Scientist: The target is a Streptomyces sequence labelled alpha-amylase, possibly just one domain: MAVLTTAGAAAAAPAAGEGESAPGCVQYAATWRYTHVTNACDTAYRLTVEYTDGTAVPCRDAQPGATVTFPGYGPGGNGVLRVRLCQPPR

The starting nanobody is: QVQLVESGGGLVQAGGSLRLSCAASGIISSINFRGWYRQAPGKERELVAGIGLKNGVLYYADSVKGRFTISRDNAKNTVYLQMNSLKPEDTAVYYCAALVLGYTQLWYWGQGTQVTVSS

Here is the predicted structure of the unmutated complex.
Amino acid sequence: MAVLTTAGAAAAAPAAGEGESAPGCVQYAATWRYTHVTNACDTAYRLTVEYTDGTAVPCRDAQPGATVTFPGYGPGGNGVLRVRLCQPPR
Amino acid sequence: QVQLVESGGGLVQAGGSLRLSCAASGIISSINFRGWYRQAPGKERELVAGIGLKNGVLYYADSVKGRFTISRDNAKNTVYLQMNSLKPEDTAVYYCAALVLGYTQLWYWGQGTQVTVSS
Repeated sequence: MAVLTTAGAAAAAPAAGEGESAPGCVQYAATWRYTHVTNACDTAYRLTVEYTDGTAVPCRDAQPGATVTFPGYGPGGNGVLRVRLCQPPR
Repeated sequence: QVQLVESGGGLVQAGGSLRLSCAASGIISSINFRGWYRQAPGKERELVAGIGLKNGVLYYADSVKGRFTISRDNAKNTVYLQMNSLKPEDTAVYYCAALVLGYTQLWYWGQGTQVTVSS
């Protein structure tokens, strides 16, 4: 069935969808101009934002209590899918 | 406003298959993303599969790649999750979700459908 190969096409494309979602204590608010991410956890995290067009942005460190600002979804309609943990260095 | 209705959950033996459906109604023209999330007891809700509707990009969790397939029928405003080679670890409540962009972005959720995979 041709539908069975849509997973394969996504698997061939994506850096998108890799990595672990940030814990629930990392909160975000996405607007047209900005995505504000607040680390309400008691642990520092290195975070990125993953968007619905399959892209992500460079990672930023977020200390407990800090708010870090990332791009919003803009006129292109690039919605915020999730906040993701950046992969640790090897 | 968007309403989402899931169907297709149930009890199945390991190695079996299920197909979940999610019909959308209401003001659906501004939906930017449709997907399936799941939540097992004691775990956080996690993205299982999704479609970015602007460019058709597909998302799959690593744990389901090669086994689950998301698809859509635009005429019915419905997305499907074909779940094959099911494992007990797939047992969870499955939620369909829609992301709507306005001044802020909003998530809409279905009520959830239970999937139980017995060994």

Where do they meet?

Colleague: At target strands carrying Tyr28, Ala30 and Leu81, and loops around Thr52, Asp53 and Tyr73 through Val80. All three nanobody CDR loops take part. Numbering is sequential along each chain, without an antibody scheme. Every structure and outcome here is computed, not measured.

Scientist: What happens in the opening round, with Gly52Leu+Tyr103Val+Gln105His in the binder?

Colleague: The modelled interface deteriorates sharply, leaving no reliable pose. In CDR3, Gln105 had hydrogen-bonded to the backbone of target Ala30 and Val80, and Tyr103's backbone to target Tyr73. CDR2's Gly52 only grazed target Thr52. Histidine may fit Gln105's place poorly, but the mutations can't be separated.

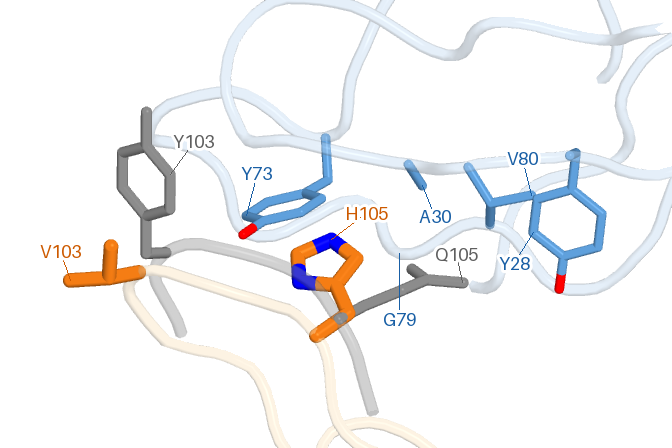
Gln105His and Tyr103Val overlaid on the earlier pose near target Ala30, Tyr73 and Val80, with old side chains gray, new ones orange and target residues blue. The close-ups each come from a single predicted structure, whose polar contacts are dashed; the text follows the consensus of the predictions, so the two can differ.

Scientist: And Leu99Ile, in CDR3?

Colleague: The modelled interface improves, making this the working design. Leucine lay against target Gly79, whereas isoleucine reaches Leu81, and binder Gln105 gains a hydrogen bond to target Tyr28. Branching nearer the backbone may suit this hydrophobic patch.

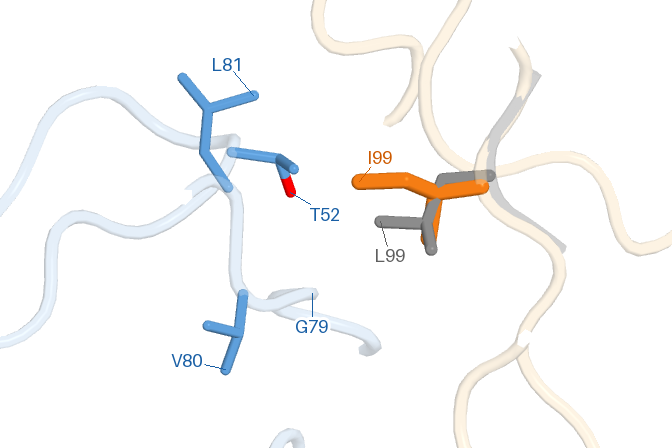
Leu99Ile with target Gly79 and Leu81.

Scientist: What about Phe33Leu+Leu101Phe?

Colleague: There is a large deterioration, with no dependable pose. CDR1's Phe33 had covered target Thr52 and Leu81, while CDR3's Leu101 nestled against target Tyr73, Gly77 and Gly79. Both sites stay hydrophobic, so shape probably matters at one or both.

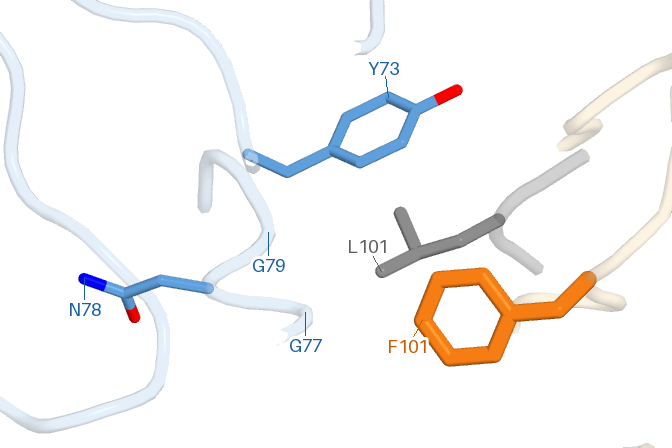
Leu101Phe overlaid on the earlier pose, near target Tyr73, Gly77 and Gly79.

Scientist: Thr104Ala?

Colleague: The modelled interface is essentially unchanged, so threonine stays. Either side chain at this CDR3 position only brushes target Ala30, Thr31 and Tyr73, suggesting that the hydroxyl contributes little.

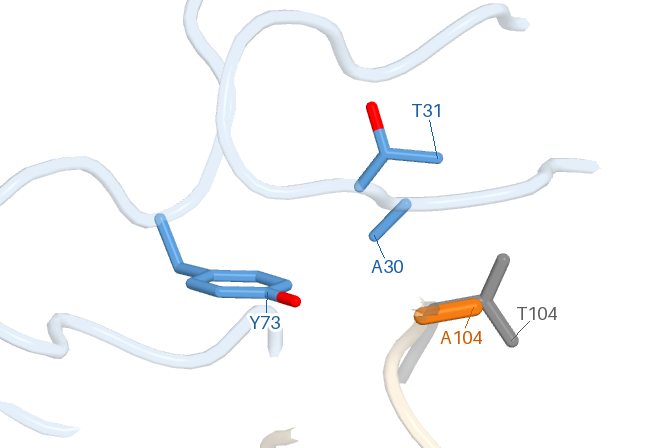
Thr104Ala beside target Ala30, Thr31 and Tyr73.

Scientist: How does Leu101Ile+Thr104Arg fare?

Colleague: The modelled interface deteriorates. Ile101 keeps target Gly79 but loses Tyr73 and Gly77, and Arg104 finds no lasting partner. The pose shifts: binder Gln105 now touches target Gly79 but loses its hydrogen bonds to Tyr28 and Ala30, and binder Gly102 loses its bond to target Tyr73. Either mutation could be unseating CDR3.

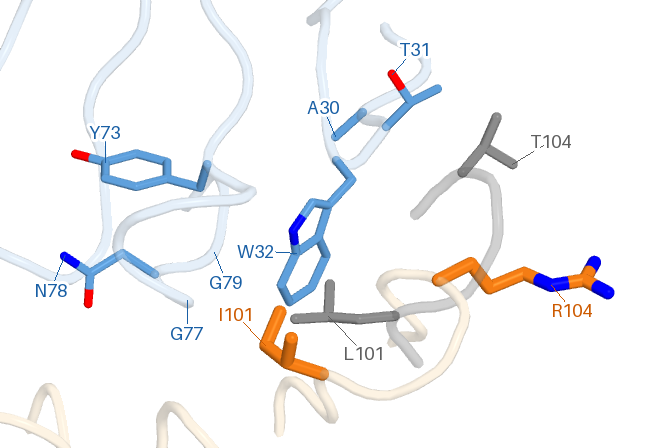
Leu101Ile and Thr104Arg with target Ala30, Tyr73, Gly77 and Gly79.

Scientist: Asn32Asp+Phe33Thr+Tyr103Glu?

Colleague: The deterioration is severe, and no pose is trustworthy. CDR1's Asn32 had hydrogen-bonded to target Thr52 and the Gly77 and Gly79 backbone. Aspartate cannot donate hydrogen bonds as that amide can, and threonine offers less packing surface than Phe33. Either might hurt, as might the charge at binder position 103.

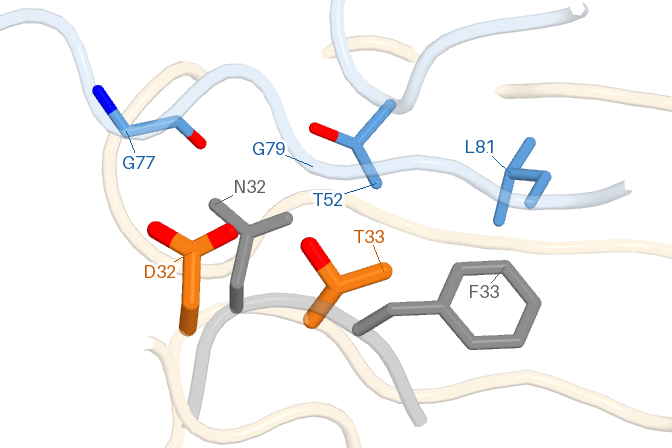
Asn32Asp and Phe33Thr near target Thr52, Gly77, Gly79 and Leu81.

Scientist: What does Leu106Ser do?

Colleague: The modelled interface holds level, and the mutation isn't kept. Neither residue at this CDR3 position has a sustained target contact, which probably explains the indifference.

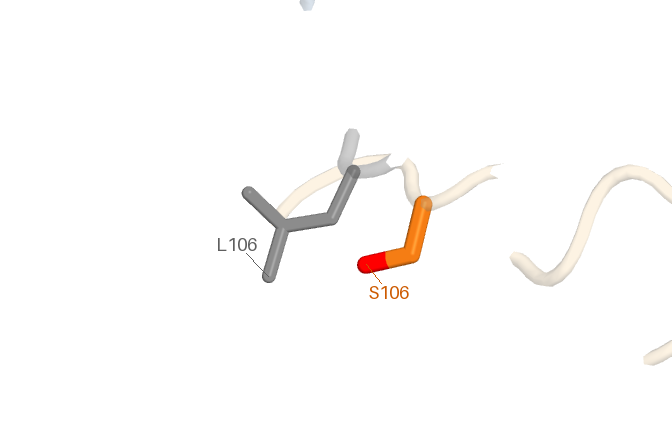
Leu106Ser, with no target residue close enough to draw.

Scientist: And Phe33Met+Gln105Thr?

Colleague: The modelled interface deteriorates greatly, with no credible pose. Methionine lacks the flat ring that lay on target Thr52 and Leu81. Threonine is polar but may be too short to link target Tyr28 and Val80 as glutamine did.

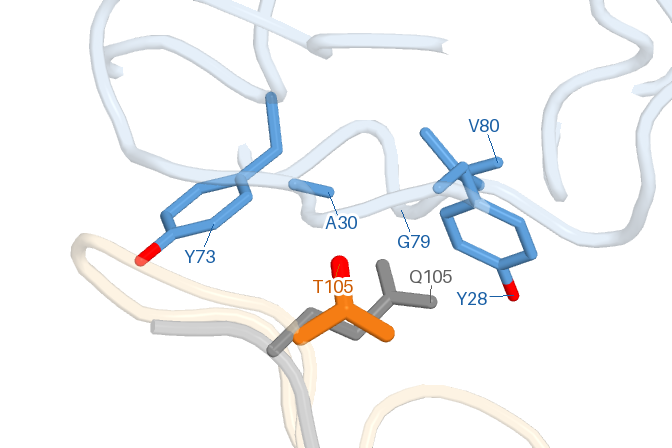
Gln105Thr overlaid on the earlier pose, near target Tyr28, Ala30 and Val80.

Scientist: Tyr59Asn+Ile99Met+Leu101Glu?

Colleague: A steep deterioration follows, and the pose becomes uncertain. CDR2's Tyr59 had rested on target Ala16, Thr52 and Leu81 and hydrogen-bonded to nearby backbone, while binder Ile99 also touched Leu81. Putting a carboxylate where Leu101 met target Tyr73 could be costly too, though no cause is isolated.

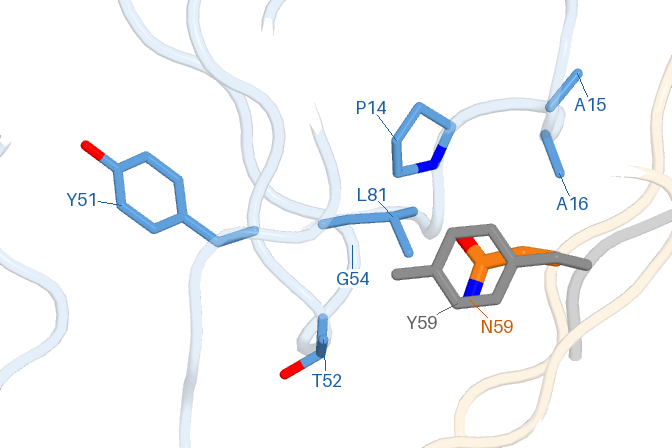
Tyr59Asn near target Ala16, Tyr51, Thr52, Gly54 and Leu81.

Scientist: What comes of Phe33Asp+Thr104Ile?

Colleague: The modelled interface deteriorates heavily, without a reliable pose. Thr104 made only glancing contact, so the likelier cause is replacing Phe33's ring with a charge beside hydrophobic target Leu81.

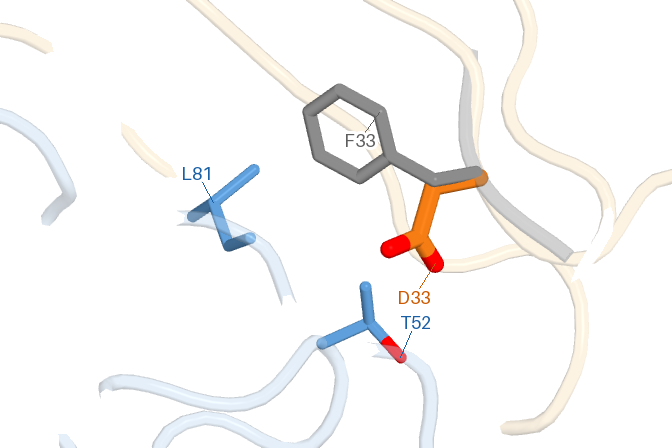
Phe33Asp overlaid on the earlier pose, near target Thr52 and Leu81.

Scientist: Asn32Asp+Lys54Pro+Leu58Val?

Colleague: Here the deterioration is large, and no convincing pose emerges. Besides removing Asn32's amide, this replaces CDR2's Lys54, which touched target Gly76 and hydrogen-bonded to its backbone. Proline has no donor and may bend the loop. Binder Leu58 had no persistent contact.

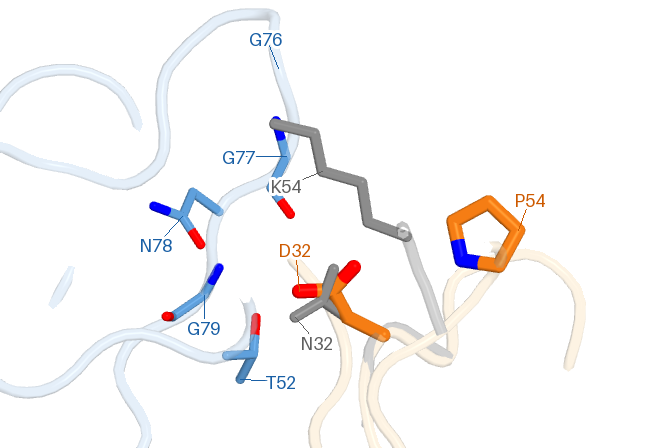
Asn32Asp and Lys54Pro overlaid on the earlier pose, near target Thr52, Gly76 and Gly77.

Scientist: How about Val57Lys+Leu58Trp+Gln105Phe?

Colleague: The modelled interface deteriorates markedly, and its pose can't be trusted. CDR2's Val57 had touched target Asp53, which lysine might in principle suit. But phenylalanine cannot make Gln105's side-chain hydrogen bonds, and tryptophan adds considerable bulk to CDR2.

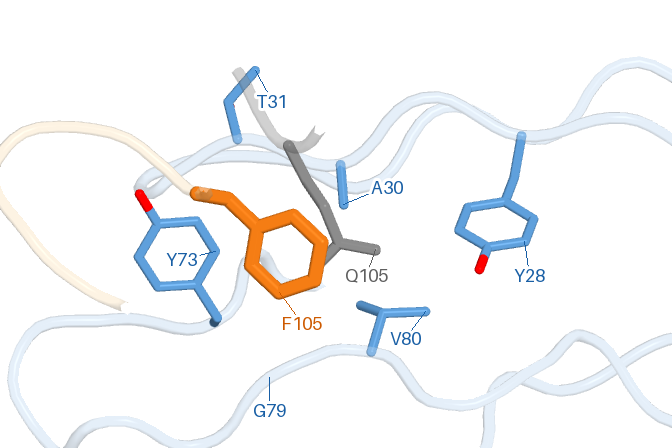
Gln105Phe among target Tyr28, Ala30 and Val80.

Scientist: Gly102Lys+Gln105Leu?

Colleague: The result is a major deterioration, with no settled pose. Leucine is near glutamine's size but lacks its amide, plausibly costing the polar links to target Tyr28 and Val80. Lysine might also disturb the backbone bond from binder position 102 to target Tyr73.

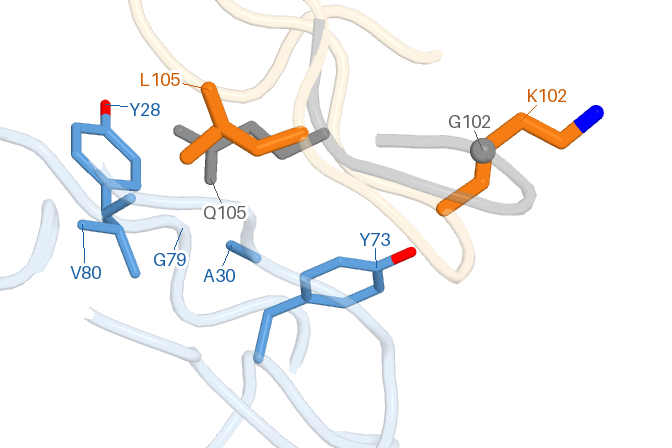
Gln105Leu and Gly102Lys overlaid on the earlier pose, near target Tyr28, Tyr73 and Val80.

Scientist: What happens with Gly52Arg+Tyr59Lys+Gly102Ser?

Colleague: The modelled interface improves, and all three enter the working design. Where glycine hardly touched, binder Arg52 lies along target Thr52 and Asp53 and hydrogen-bonds to Thr52 and the Gly76 backbone. Binder Lys59 gives up tyrosine's backbone hydrogen bonds, but still touches target Leu81 and forms a salt bridge with Glu50. Binder Ser102 preserves the bond to target Tyr73.

The pose shifts. Binder Lys54 and Thr104 gain hydrogen bonds to the backbone of target Pro75 and Ala30 respectively, while binder Asn32 loses those to target Thr52 and Gly79. Long, positive side chains plausibly suit this acidic stretch, though the credit can't be divided.

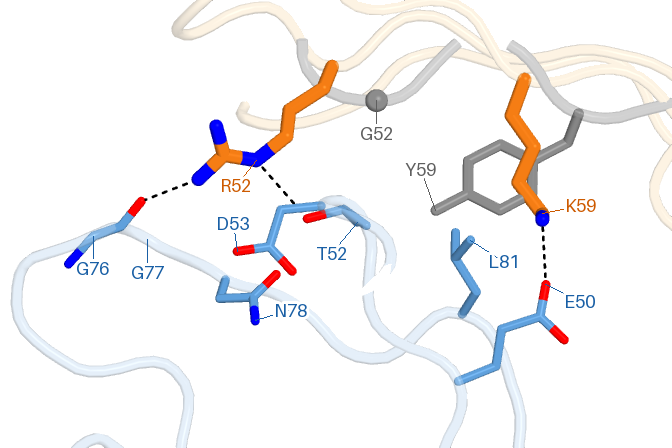
Tyr59Lys and Gly52Arg with target Glu50, Thr52, Asp53, Gly76 and Leu81.

Scientist: And Phe33Val+Thr104Tyr?

Colleague: The modelled interface deteriorates drastically, leaving the pose unresolved. Valine may be too small to span target Thr52 and Leu81. Tyrosine could also crowd the spot where Thr104 hydrogen-bonded to target Ala30.

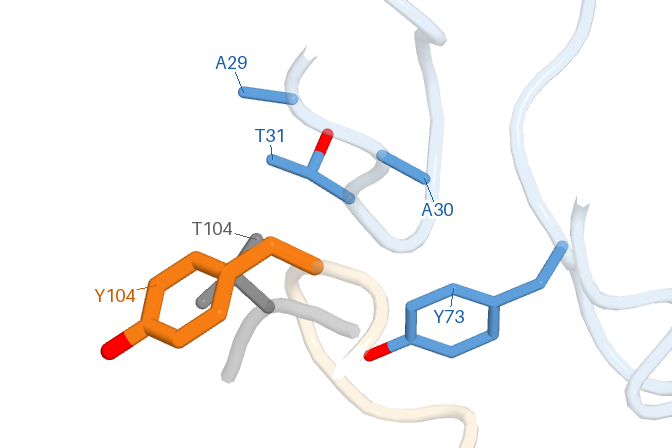
Thr104Tyr overlaid on the earlier pose, near target Ala30, Thr31 and Tyr73.

Scientist: Val57Leu+Tyr103Val?

Colleague: This round improves the modelled interface, and both carry forward. Val57 had lost touch with target Asp53, and the longer leucine reaches it. Binder Val103 only skims target Ala30, Thr31, Trp32 and Tyr73, and the hydrogen bonds from binder positions 103 and 104 disappear. Leucine's reach may outweigh those losses. Tyr103Val is evidently tolerable in this setting, although it was part of the opening round's deterioration.

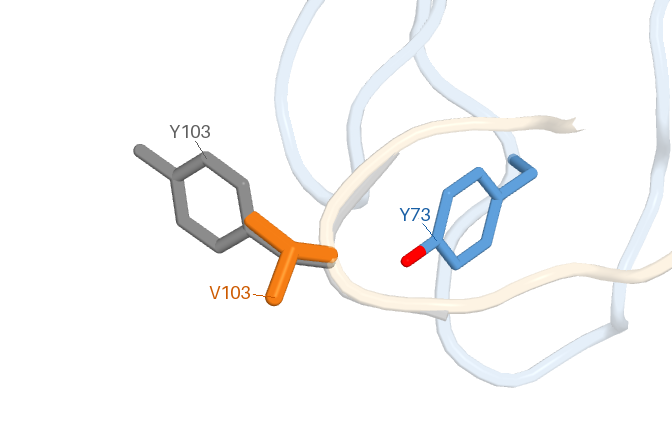
Tyr103Val beside target Tyr73.

Scientist: What about Trp107Tyr, in CDR3?

Colleague: The modelled interface deteriorates sharply. Tyrosine keeps the hydrogen bond to target Tyr28 and adds bonds to the Val80 and Leu81 backbone, but loses tryptophan's packing against Leu81. The pose shifts, and despite new contacts elsewhere, binder Gln105 loses its bond to target Tyr28. The broad indole apparently gives a fit that extra hydrogen bonds can't replace.

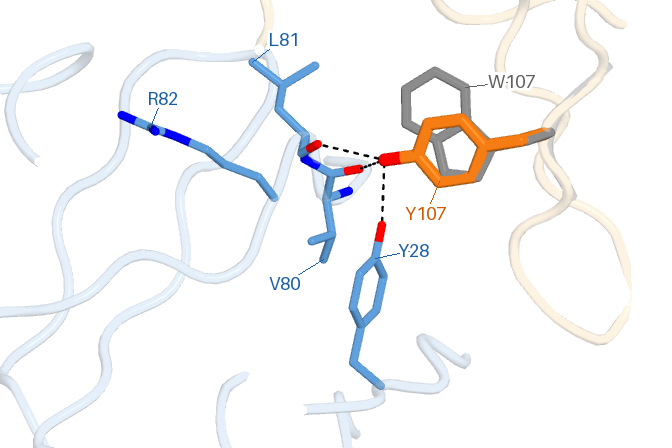
Trp107Tyr with target Tyr28, Val80 and Leu81.

Scientist: Val103His?

Colleague: Little changes in the modelled interface, so valine stays. Histidine likewise just grazes target Thr31, Trp32 and Tyr73, and binder Thr104 regains its bond to target Ala30 without evident benefit.

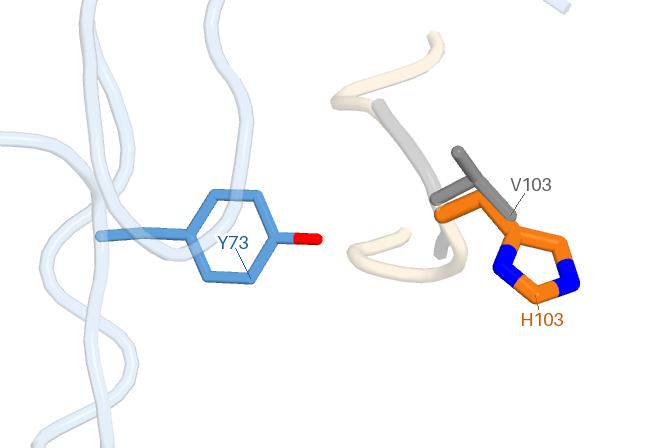
Val103His beside target Tyr73, with the old binder overlaid on the new pose.

Scientist: Asn32Leu+Phe33Val+Ser102Asp?

Colleague: The modelled interface deteriorates greatly, with no dependable pose. Leucine cannot make Asn32's hydrogen bond to target Gly77, valine shrinks Phe33's contact surface, and aspartate brings charge near target Tyr73. Any of these could contribute.

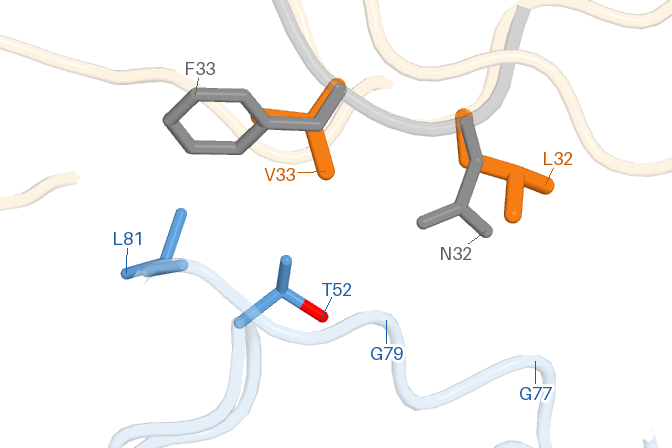
Asn32Leu and Phe33Val overlaid on the earlier pose, near target Thr52, Gly77 and Leu81.

Scientist: Which design is best overall?

Colleague: The one carrying Gly52Arg+Val57Leu+Tyr59Lys+Leu99Ile+Gly102Ser+Tyr103Val. Its modelled interface is confident and greatly improved over the start: QVQLVESGGGLVQAGGSLRLSCAASGIISSINFRGWYRQAPGKERELVAGIRLKNGLLKYADSVKGRFTISRDNAKNTVYLQMNSLKPEDTAVYYCAAIVLSVTQLWYWGQGTQVTVSS

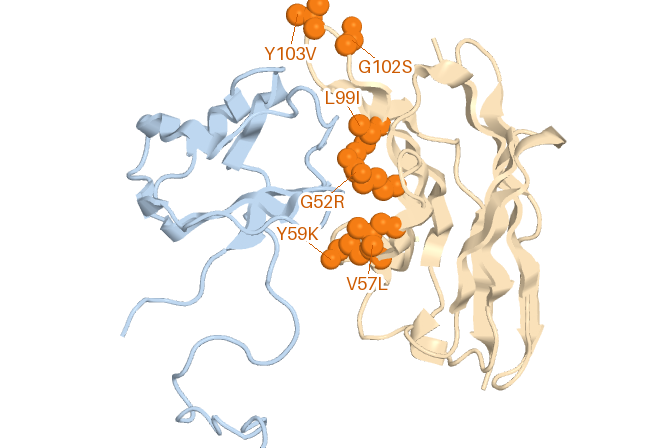
The final complex, with the target pale blue, the binder pale orange and side chains differing from the start as orange spheres.

Scientist: So what does this target want from a binder?

Colleague: The predictions favor large aromatics against target Leu81 and an amide near Tyr28 and Val80. Binder Trp107 has the most direct evidence. Phe33 and Gln105 look important too, since every variant replacing either deteriorates greatly, though always alongside other mutations. Binder Leu101 and the Ser102 backbone hold target Tyr73, while binder Asn32 and Lys54 hydrogen-bond to the target's glycine-rich loop.

Around target Thr52 and Asp53, the predictions favor reach and positive charge, from binder Arg52, Leu57 and Lys59 together. Isoleucine is preferred to leucine at binder position 99. However, neither its Leu81 contact nor Lys59's salt bridge persists in the final model, and framework Asp62 sits near the like-charged target Glu18.

Binder positions 103, 104 and 106 tolerate some substitutions. The things to avoid are shrinking the aromatics, removing Gln105's amide and, more tentatively, adding acidic residues at the interface.